Engineer: The target is a putative pterin-4-alpha-carbinolamine dehydratase from the Terrabacteria group.

Target sequence: MAELLNDEEISDALTKLPTWQREGDSITRTAELASFGQAMEAVNRVAELAESVNHHPDIDIRWRNVTFRLSTHSAGGLTAKDVSLAEQIDETIDNL

Starting minibinder: MNEAFKLILKLLGIAVEKKDKEATEFLVKVLAENSEISEFYFDEKGEPFLRIKISSSIYFKDAPEILEKVKKYGRKKGLIN

This is the structural model for those sequences.
């Protein structure tokens, strides 16, 4: 069972995740991809990553803009799993 | 994420690039059976606008029939080999 991060821990984690922002009990990033096809590729790669770590973002696709939202619903907030997945999503996007 | 979902998204990207409205509509319909699609329309230039929501609480059931249907359609339309 993952432990909830307190506000200070979340703030510290986000200093290393400048592409992400906190929205209540979640963190979000919106990535604008070069094309709709690249947006679909990004979604598929992140989905594969999420399966490999058994932790899944909510994903909202608006044309070339893909928003990833992370939270640990079973814990009722943010955990280290959310921070770790955010880092891996960033790496996935950077390697498109 | 199952193979059918991954293939649908890949082909959707291709169909949109080719401006193949029939293929785009087919793939959106198949996707809508397995995800939340809140908006879909073609704008004044004929480009699709599409909003898809994928929730961590929603899983596609792996369905060999859906995968085969999409593969067959993709080959027929020249979207895959």
């Amino acid at each position: 069972m993952a432990e909830l991060l307190n506000d200070e821990e979340i703030s510290d984690a986000l200093t290393k995740l400048p592409t992400w922002q906190r929205e209540g009990d979640s963190i979000t990033r919106t990535a604008e991809l070069a094309s709709f096809g690249q947006a679909m590729e990004a979604v598929n790669r992140v989905a594969e990553l999420a399966e490999s770590v058994n932790h899944h973002p909510d994903i909202d696709i608006r044309w070339r803009n893909v928003t990833f939202r992370l939270s640990t619903h079973s814990a009722g907030g943010l955990t280290a799993k959310d921070v770790s997945l955010a880092e891996q999503i960033d790496e996935t996007i950077d390697n498109l | 994420m199952n193979e059918a979902f991954k293939l649908i998204l890949k082909l959707l990207g291709i169909a949109v690039e080719k401006k193949d409205k029939e293929a785009t509509e087919f793939l959106v319909k198949v996707l809508a059976e397995n995800s939340e699609i809140s908006e879909f329309y073609f704008d004044e230039k004929g480009e699709p606008f599409l909003r898809i929501k994928i929730s961590s609480s929603i899983y596609f059931k792996d369905a060999p029939e859906i995968l085969e249907k999409v593969k067959k359609y993709g080959r027929k339309k020249g979207l895959i080999n």

Analyst: Every structure and outcome here is a computed prediction, with no experimental confirmation.

Engineer: What's the predicted effect of the binder replacements F5L and K6L on binding?

Analyst: Strongly negative, so the starting design remains the incumbent. In the binder's first helix, L6 keeps K6's backbone hydrogen bond and packing with target N44 but cannot form its salt bridge to target E48. L5 loses F5's faint contact with N44, and binder L9 comes away from target V43 and N44. The lost charge pair may matter, but neither replacement is isolated.

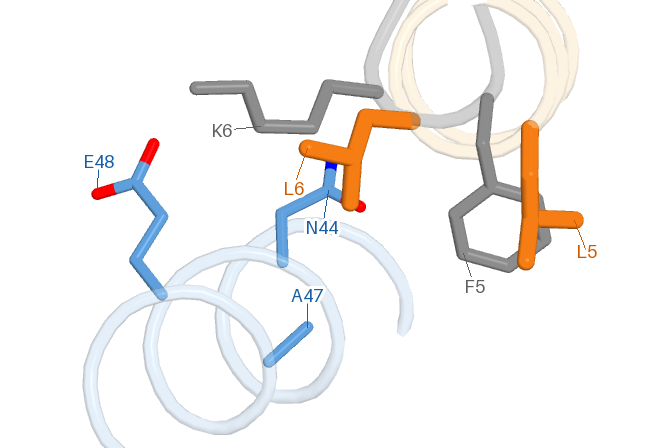
K6L and F5L near target N44, A47 and E48, with old side chains gray, new ones orange and target residues blue. These views use one predicted model apiece and draw its polar contacts as dashes; the discussion ignores those that don't recur across predictions.

Engineer: Would P48E with L50P be considered affinity-maturing?

Analyst: No, it erodes predicted affinity and is dropped. On the binder's second strand, P48 rests against target W63, whereas E48 finds no lasting partner. P50 still meets target F36 but loses L50's backbone hydrogen bond with W63. Proline has no amide hydrogen to donate, which probably makes it a poor fit for strand pairing.

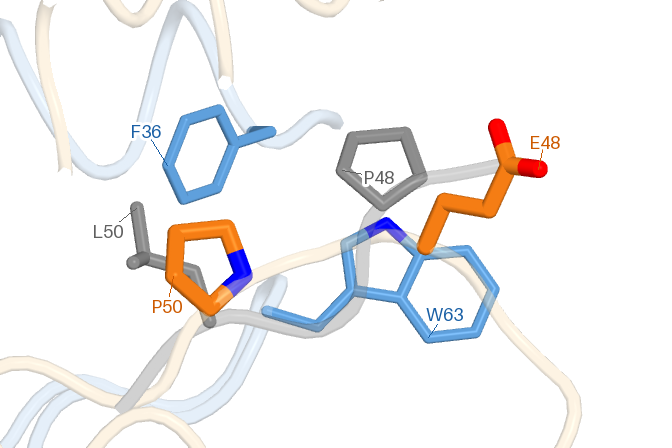
L50P and P48E beside target F36 and W63.

Engineer: Does K6L with I54W improve binding, or is it a liability?

Analyst: It's a predicted liability, and the incumbent stays. L6 again gives up the salt bridge to target E48, though it now lies against that residue. In the loop after the binder's second strand, W54 reaches target A47 and H56 as well as I59, and trades I54's backbone pairing with I59 for a hydrogen bond to target D58. The strand pairing shifts too, perhaps to accommodate the bulky ring.

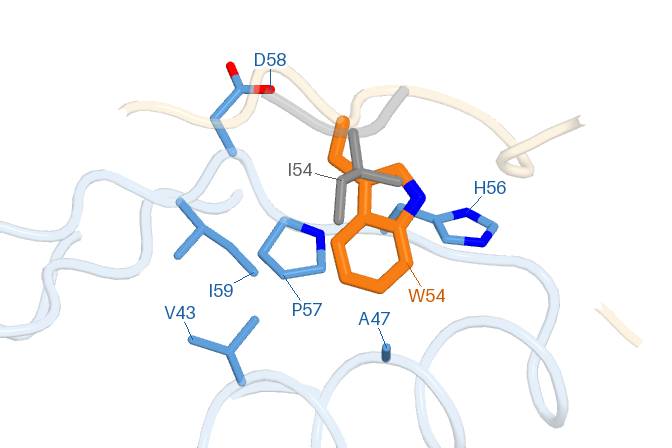
I54W among target A47, H56, D58 and I59, with the old binder laid onto the new pose.

Engineer: How do K10A and R51K affect predicted binding?

Analyst: Negatively, so neither is kept. Binder position 10, in the first helix, only grazes target N44 either way. On the second strand, R51 lies against target D60 and R62 and forms a salt bridge with D60. K51 loses all that while remaining near the positive R62, which seems the likelier cost.

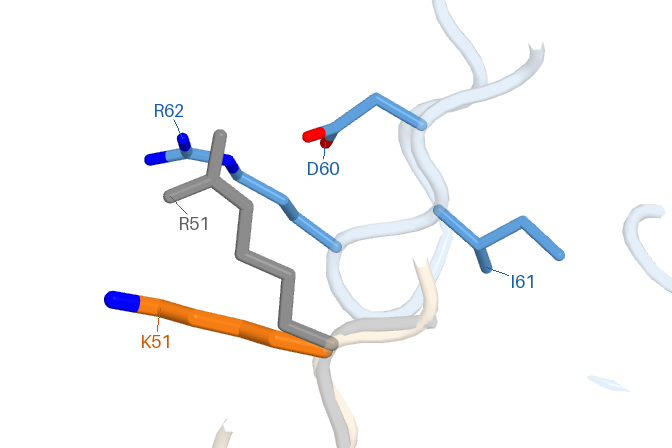
R51K opposite target D60, I61 and R62.

Engineer: Would V16A with Y59E mature affinity?

Analyst: No, modelled affinity falls and the variant is set aside. In the binder's first helix, V16 touches target F36 and W63, while the shorter A16 reaches only F36. In the binder's loop, Y59 leans on target H56, a contact E59 loses. Reduced packing at either site could be responsible.

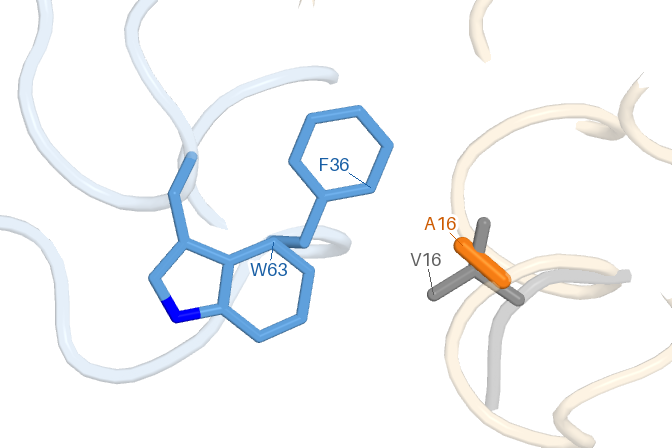
V16A next to target F36 and W63.

Engineer: Are F49H and S55E an improvement or a liability?

Analyst: They improve predicted binding, and this variant becomes the incumbent. On the second strand, H49 settles against target R62, where F49 had no stable partner. Loop residue E55 meets target H56, whereas S55 only brushed target D58. Binder E39 gains a salt bridge to R62, though it also nears the negative target D60. The strand pairing shifts, so binder P48, L50 and I52 now bond to the backbones of target W63, I61 and I59, respectively. The credit can't be divided between the replacements.

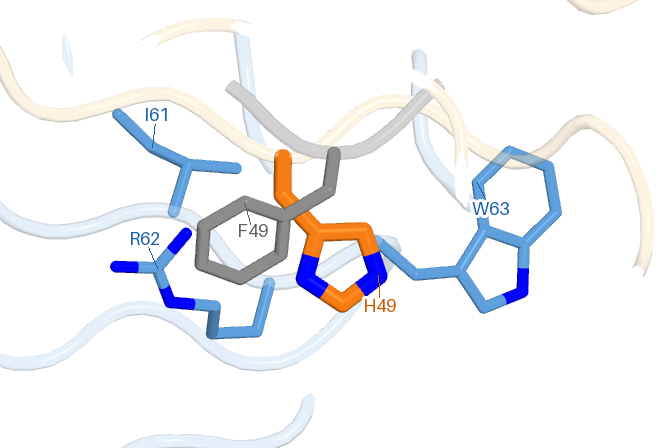
F49H by target I61, R62 and W63, with the old binder laid onto the new pose.

Engineer: What's the expected effect of F5R, E17I and L50E?

Analyst: Strongly negative, so the incumbent holds. The variant has no reliable predicted placement, leaving only the old contacts to reason from. In the first helix, F5 skims target N44 and A47, and E17 hydrogen-bonds to target S35 and the G37 backbone, which an isoleucine side chain cannot do. Strand residue L50 lies against target I61, a hydrophobic neighbor that probably suits glutamate badly.

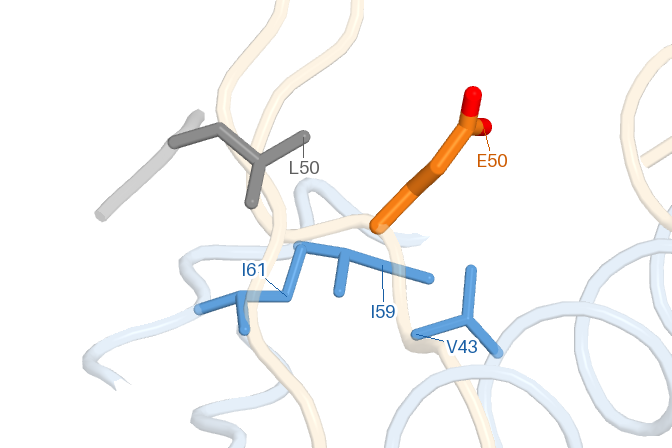
L50E near target V43, I59 and I61, with the variant laid onto the earlier design's pose.

Engineer: Would K19R with D62N count as affinity-maturing?

Analyst: No, computed affinity declines, and both are discarded. Neither binder loop position has a lasting target contact before or after. Binder E17 loses its hydrogen bonds to target S35 and G37, so the effect may be indirect, but the local contacts don't explain it.

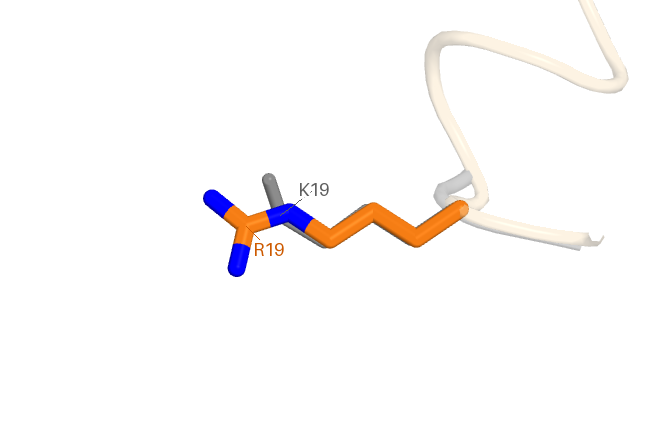
K19R, with no target residue close enough to draw.

Engineer: Does E47K with E55D help binding or hurt it?

Analyst: Neither; it's predicted to be neutral, and the incumbent stays. Binder strand position 47 rests on target W63 with either charge. In the loop, the shorter D55 loses E55's contact with target H56, which suggests that contact is dispensable.

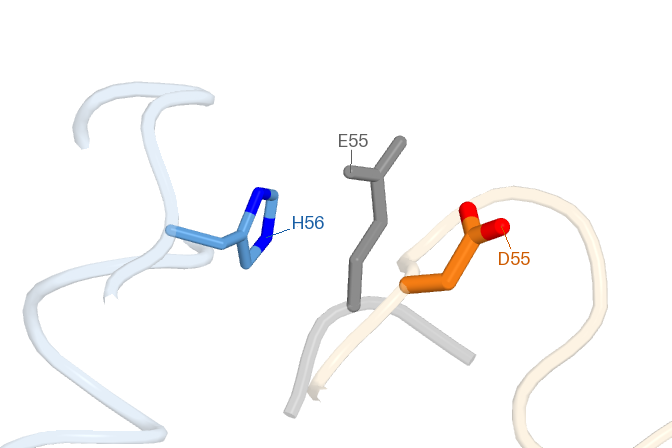
E55D beside target H56.

Engineer: What do V16W and Y59H do to predicted binding?

Analyst: They weaken it greatly and are dropped. In the binder's helix, W16 keeps V16's contact with target F36 but loses target W63. Loop residue Y59 lies against target E51 in the incumbent, while H59 hardly reaches it. Binder E17 also loses its bond to target G37. Tryptophan may be too large here, although its effect isn't isolated.

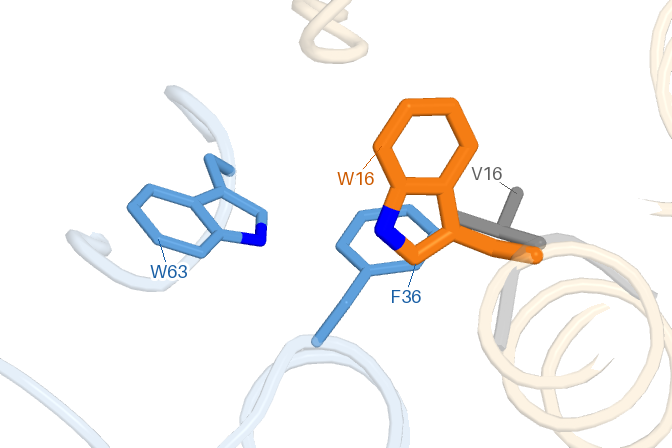
V16W alongside target F36 and W63.

Engineer: Would L12T with E55D mature affinity?

Analyst: No, it sharply erodes predicted affinity and isn't retained. In the first helix, L12 sits against target F36, which the smaller, polar T12 only grazes. Binder D55 again leaves target H56. Since E55D was tolerated alongside E47K, lost hydrophobic packing at position 12 is the likelier cause.

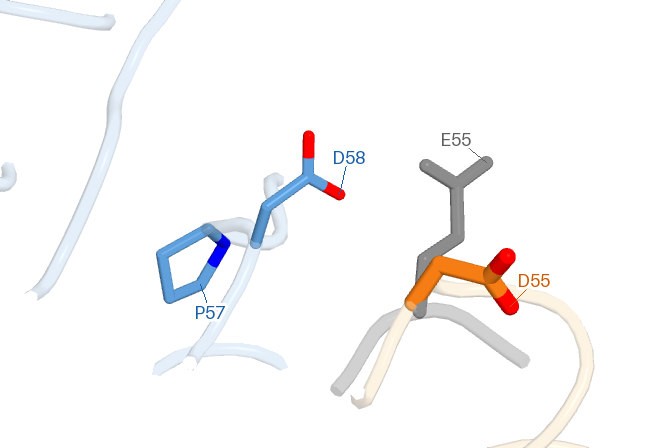
E55D near target P57 and D58, with the old binder laid onto the new pose.

Engineer: Do V30I, H49N and E55S improve binding, or are they a liability?

Analyst: They're a modelled liability, so the incumbent stands. Binder position 30, in the second helix, stays off the interface. N49 loses H49's contact with target R62, and S55 exchanges E55's packing against target H56 for a light touch on target D58. With the H56 contact apparently dispensable, the missing histidine may matter more.

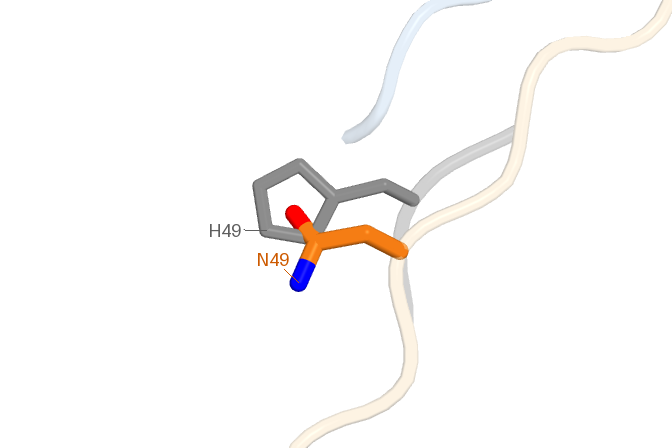
H49N, with the old binder laid onto the new pose and no target residue near enough to draw.

Engineer: What's the computed effect of Y41F, I52A and I58L on binding?

Analyst: Strongly negative, and none is kept. On the second strand, I52 pairs with the backbone of target I59 and presses against target I61, while A52 only skims them. Loop residue L58 loses I58's contact with target E51. On the first strand, F41 lacks Y41's faint contact with target R62, and binder E39 loses its salt bridge there. Removing bulk from the paired strand plausibly contributes much of the loss.

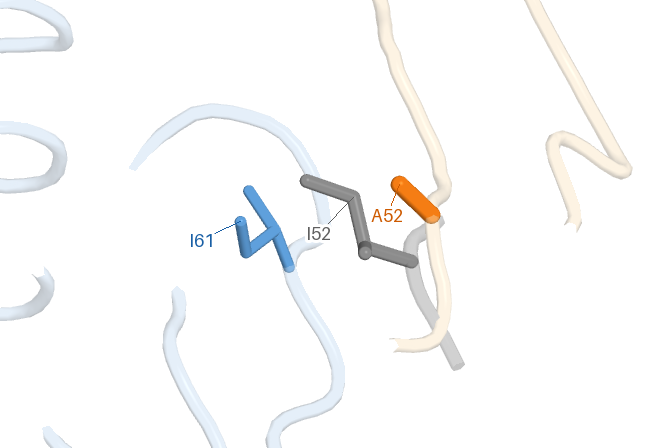
I52A by target I61, with the old binder laid onto the new pose.

Engineer: Would the binder replacements S35V and I54L be affinity-maturing?

Analyst: Yes, they mature predicted affinity and give a new incumbent. Binder loop position 35 has no lasting target contact either way. L54 retains I54's contacts with target A47, P57 and I59 and adds H56. Binder F5 and L12 also settle against target A47 and M40, respectively. Leucine branches farther from the backbone than isoleucine and is smaller than tryptophan, so it may fit this patch better, though S35V could contribute.

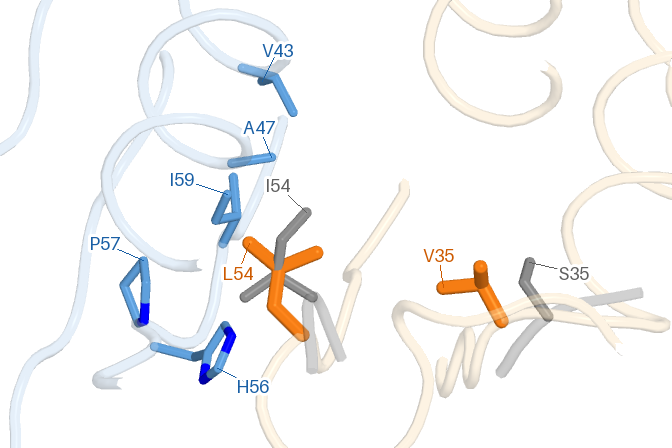
I54L and S35V, with target A47, H56, P57 and I59.

Engineer: Are V16A, N34L and R51K a help or a liability?

Analyst: They improve predicted binding, and all join the incumbent. This time A16 keeps valine's contacts with both target F36 and W63. K51 gives up R51's salt bridge to target D60 but lies against D60 and R62, and binder E17 gains a hydrogen bond to the target F36 backbone. Position 34, in the binder's second helix, stays off the interface. V16A and R51K each appeared in losing variants earlier, so the changed background or accompanying replacements may make the difference.

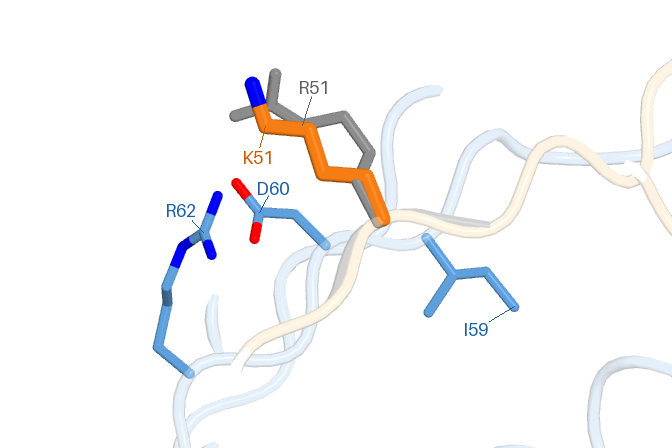
R51K near target I59, D60 and R62.

Engineer: What's the predicted effect of K53H and F60W?

Analyst: Neutral, so the incumbent is unchanged. On the second strand, H53 hydrogen-bonds to and rests against target D58, which K53 only brushed. In the loop, W60 loses F60's contact with target E51. The gain and loss may cancel.

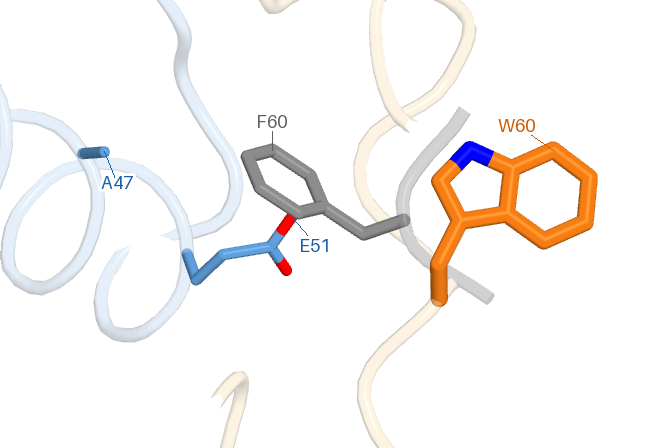
F60W near target A47 and E51.

Engineer: Would G13A with T24V mature affinity?

Analyst: No, predicted affinity stays flat, and neither is adopted. In the first helix, A13's methyl group meets target M40, which G13 scarcely reached, but binder L12 loses its own M40 contact. Binder K6 regains its salt bridge to target E48, while binder E17 loses its bond to target F36. Position 24, in the second helix, remains uninvolved. The contacts seem merely redistributed.

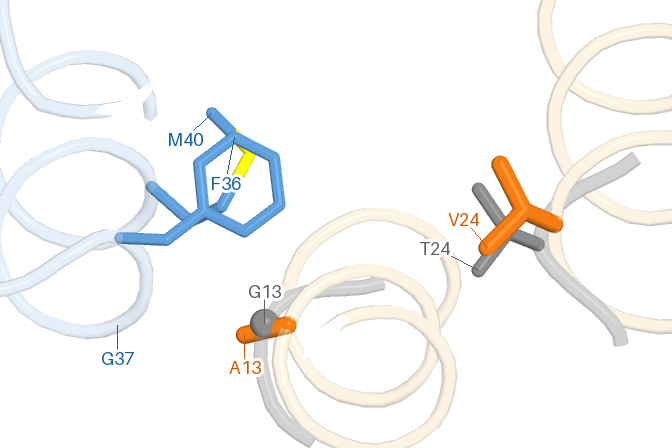
G13A and T24V, with target F36, G37 and M40.

Engineer: Do K19R, I37V and D43N improve binding, or are they a liability?

Analyst: Neither; they're computed to be neutral and aren't carried forward. Binder loop residue R19 just grazes target W63, where K19 had no stable contact. Loop position 37 and first-strand position 43 engage nothing steadily before or after.

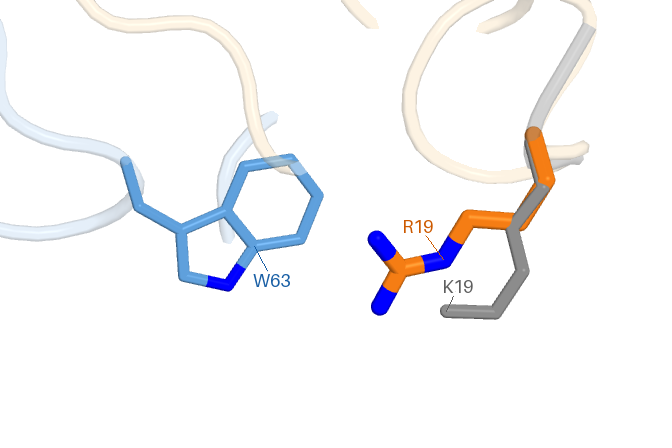
K19R near target W63.

Engineer: Which design is best overall?

Analyst: The incumbent carrying V16A, N34L, S35V, F49H, R51K, I54L and S55E. It is predicted to bind far better than the starting design, with a confidently modelled interface.

Final sequence: MNEAFKLILKLLGIAAEKKDKEATEFLVKVLAELVEISEFYFDEKGEPHLKIKLESSIYFKDAPEILEKVKKYGRKKGLIN

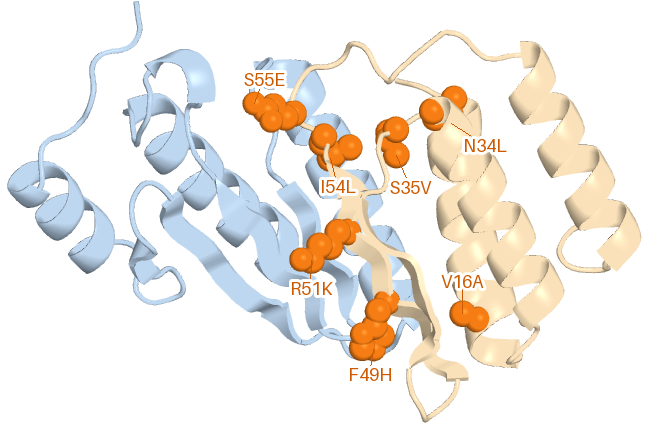
The final complex, with the target pale blue, the binder pale orange and side chains that differ from the start as orange spheres.

Engineer: What does this target want from a binder?

Analyst: The predictions favor a paired strand beside a largely hydrophobic helix face. Binder P48, L50 and I52 bond to the backbones of target W63, I61 and I59 and supply nonpolar packing. Leucine at binder position 54 fits against target A47, H56, P57 and I59, while binder H49 and the acidic E39 engage target R62.

On the helix, binder F5, L9 and L12 cover target M40, V43, N44 and A47, and binder K6 meets N44. A small nonpolar residue at position 16 suits target F36 and W63, with binder E17 hydrogen-bonding nearby.

Because replacements came in groups, the cautions are inferences. The predictions disfavor proline or a negative charge at binder position 50, trimming I52, a small polar residue at 12, leucine at 6, and tryptophan at 16 or 54.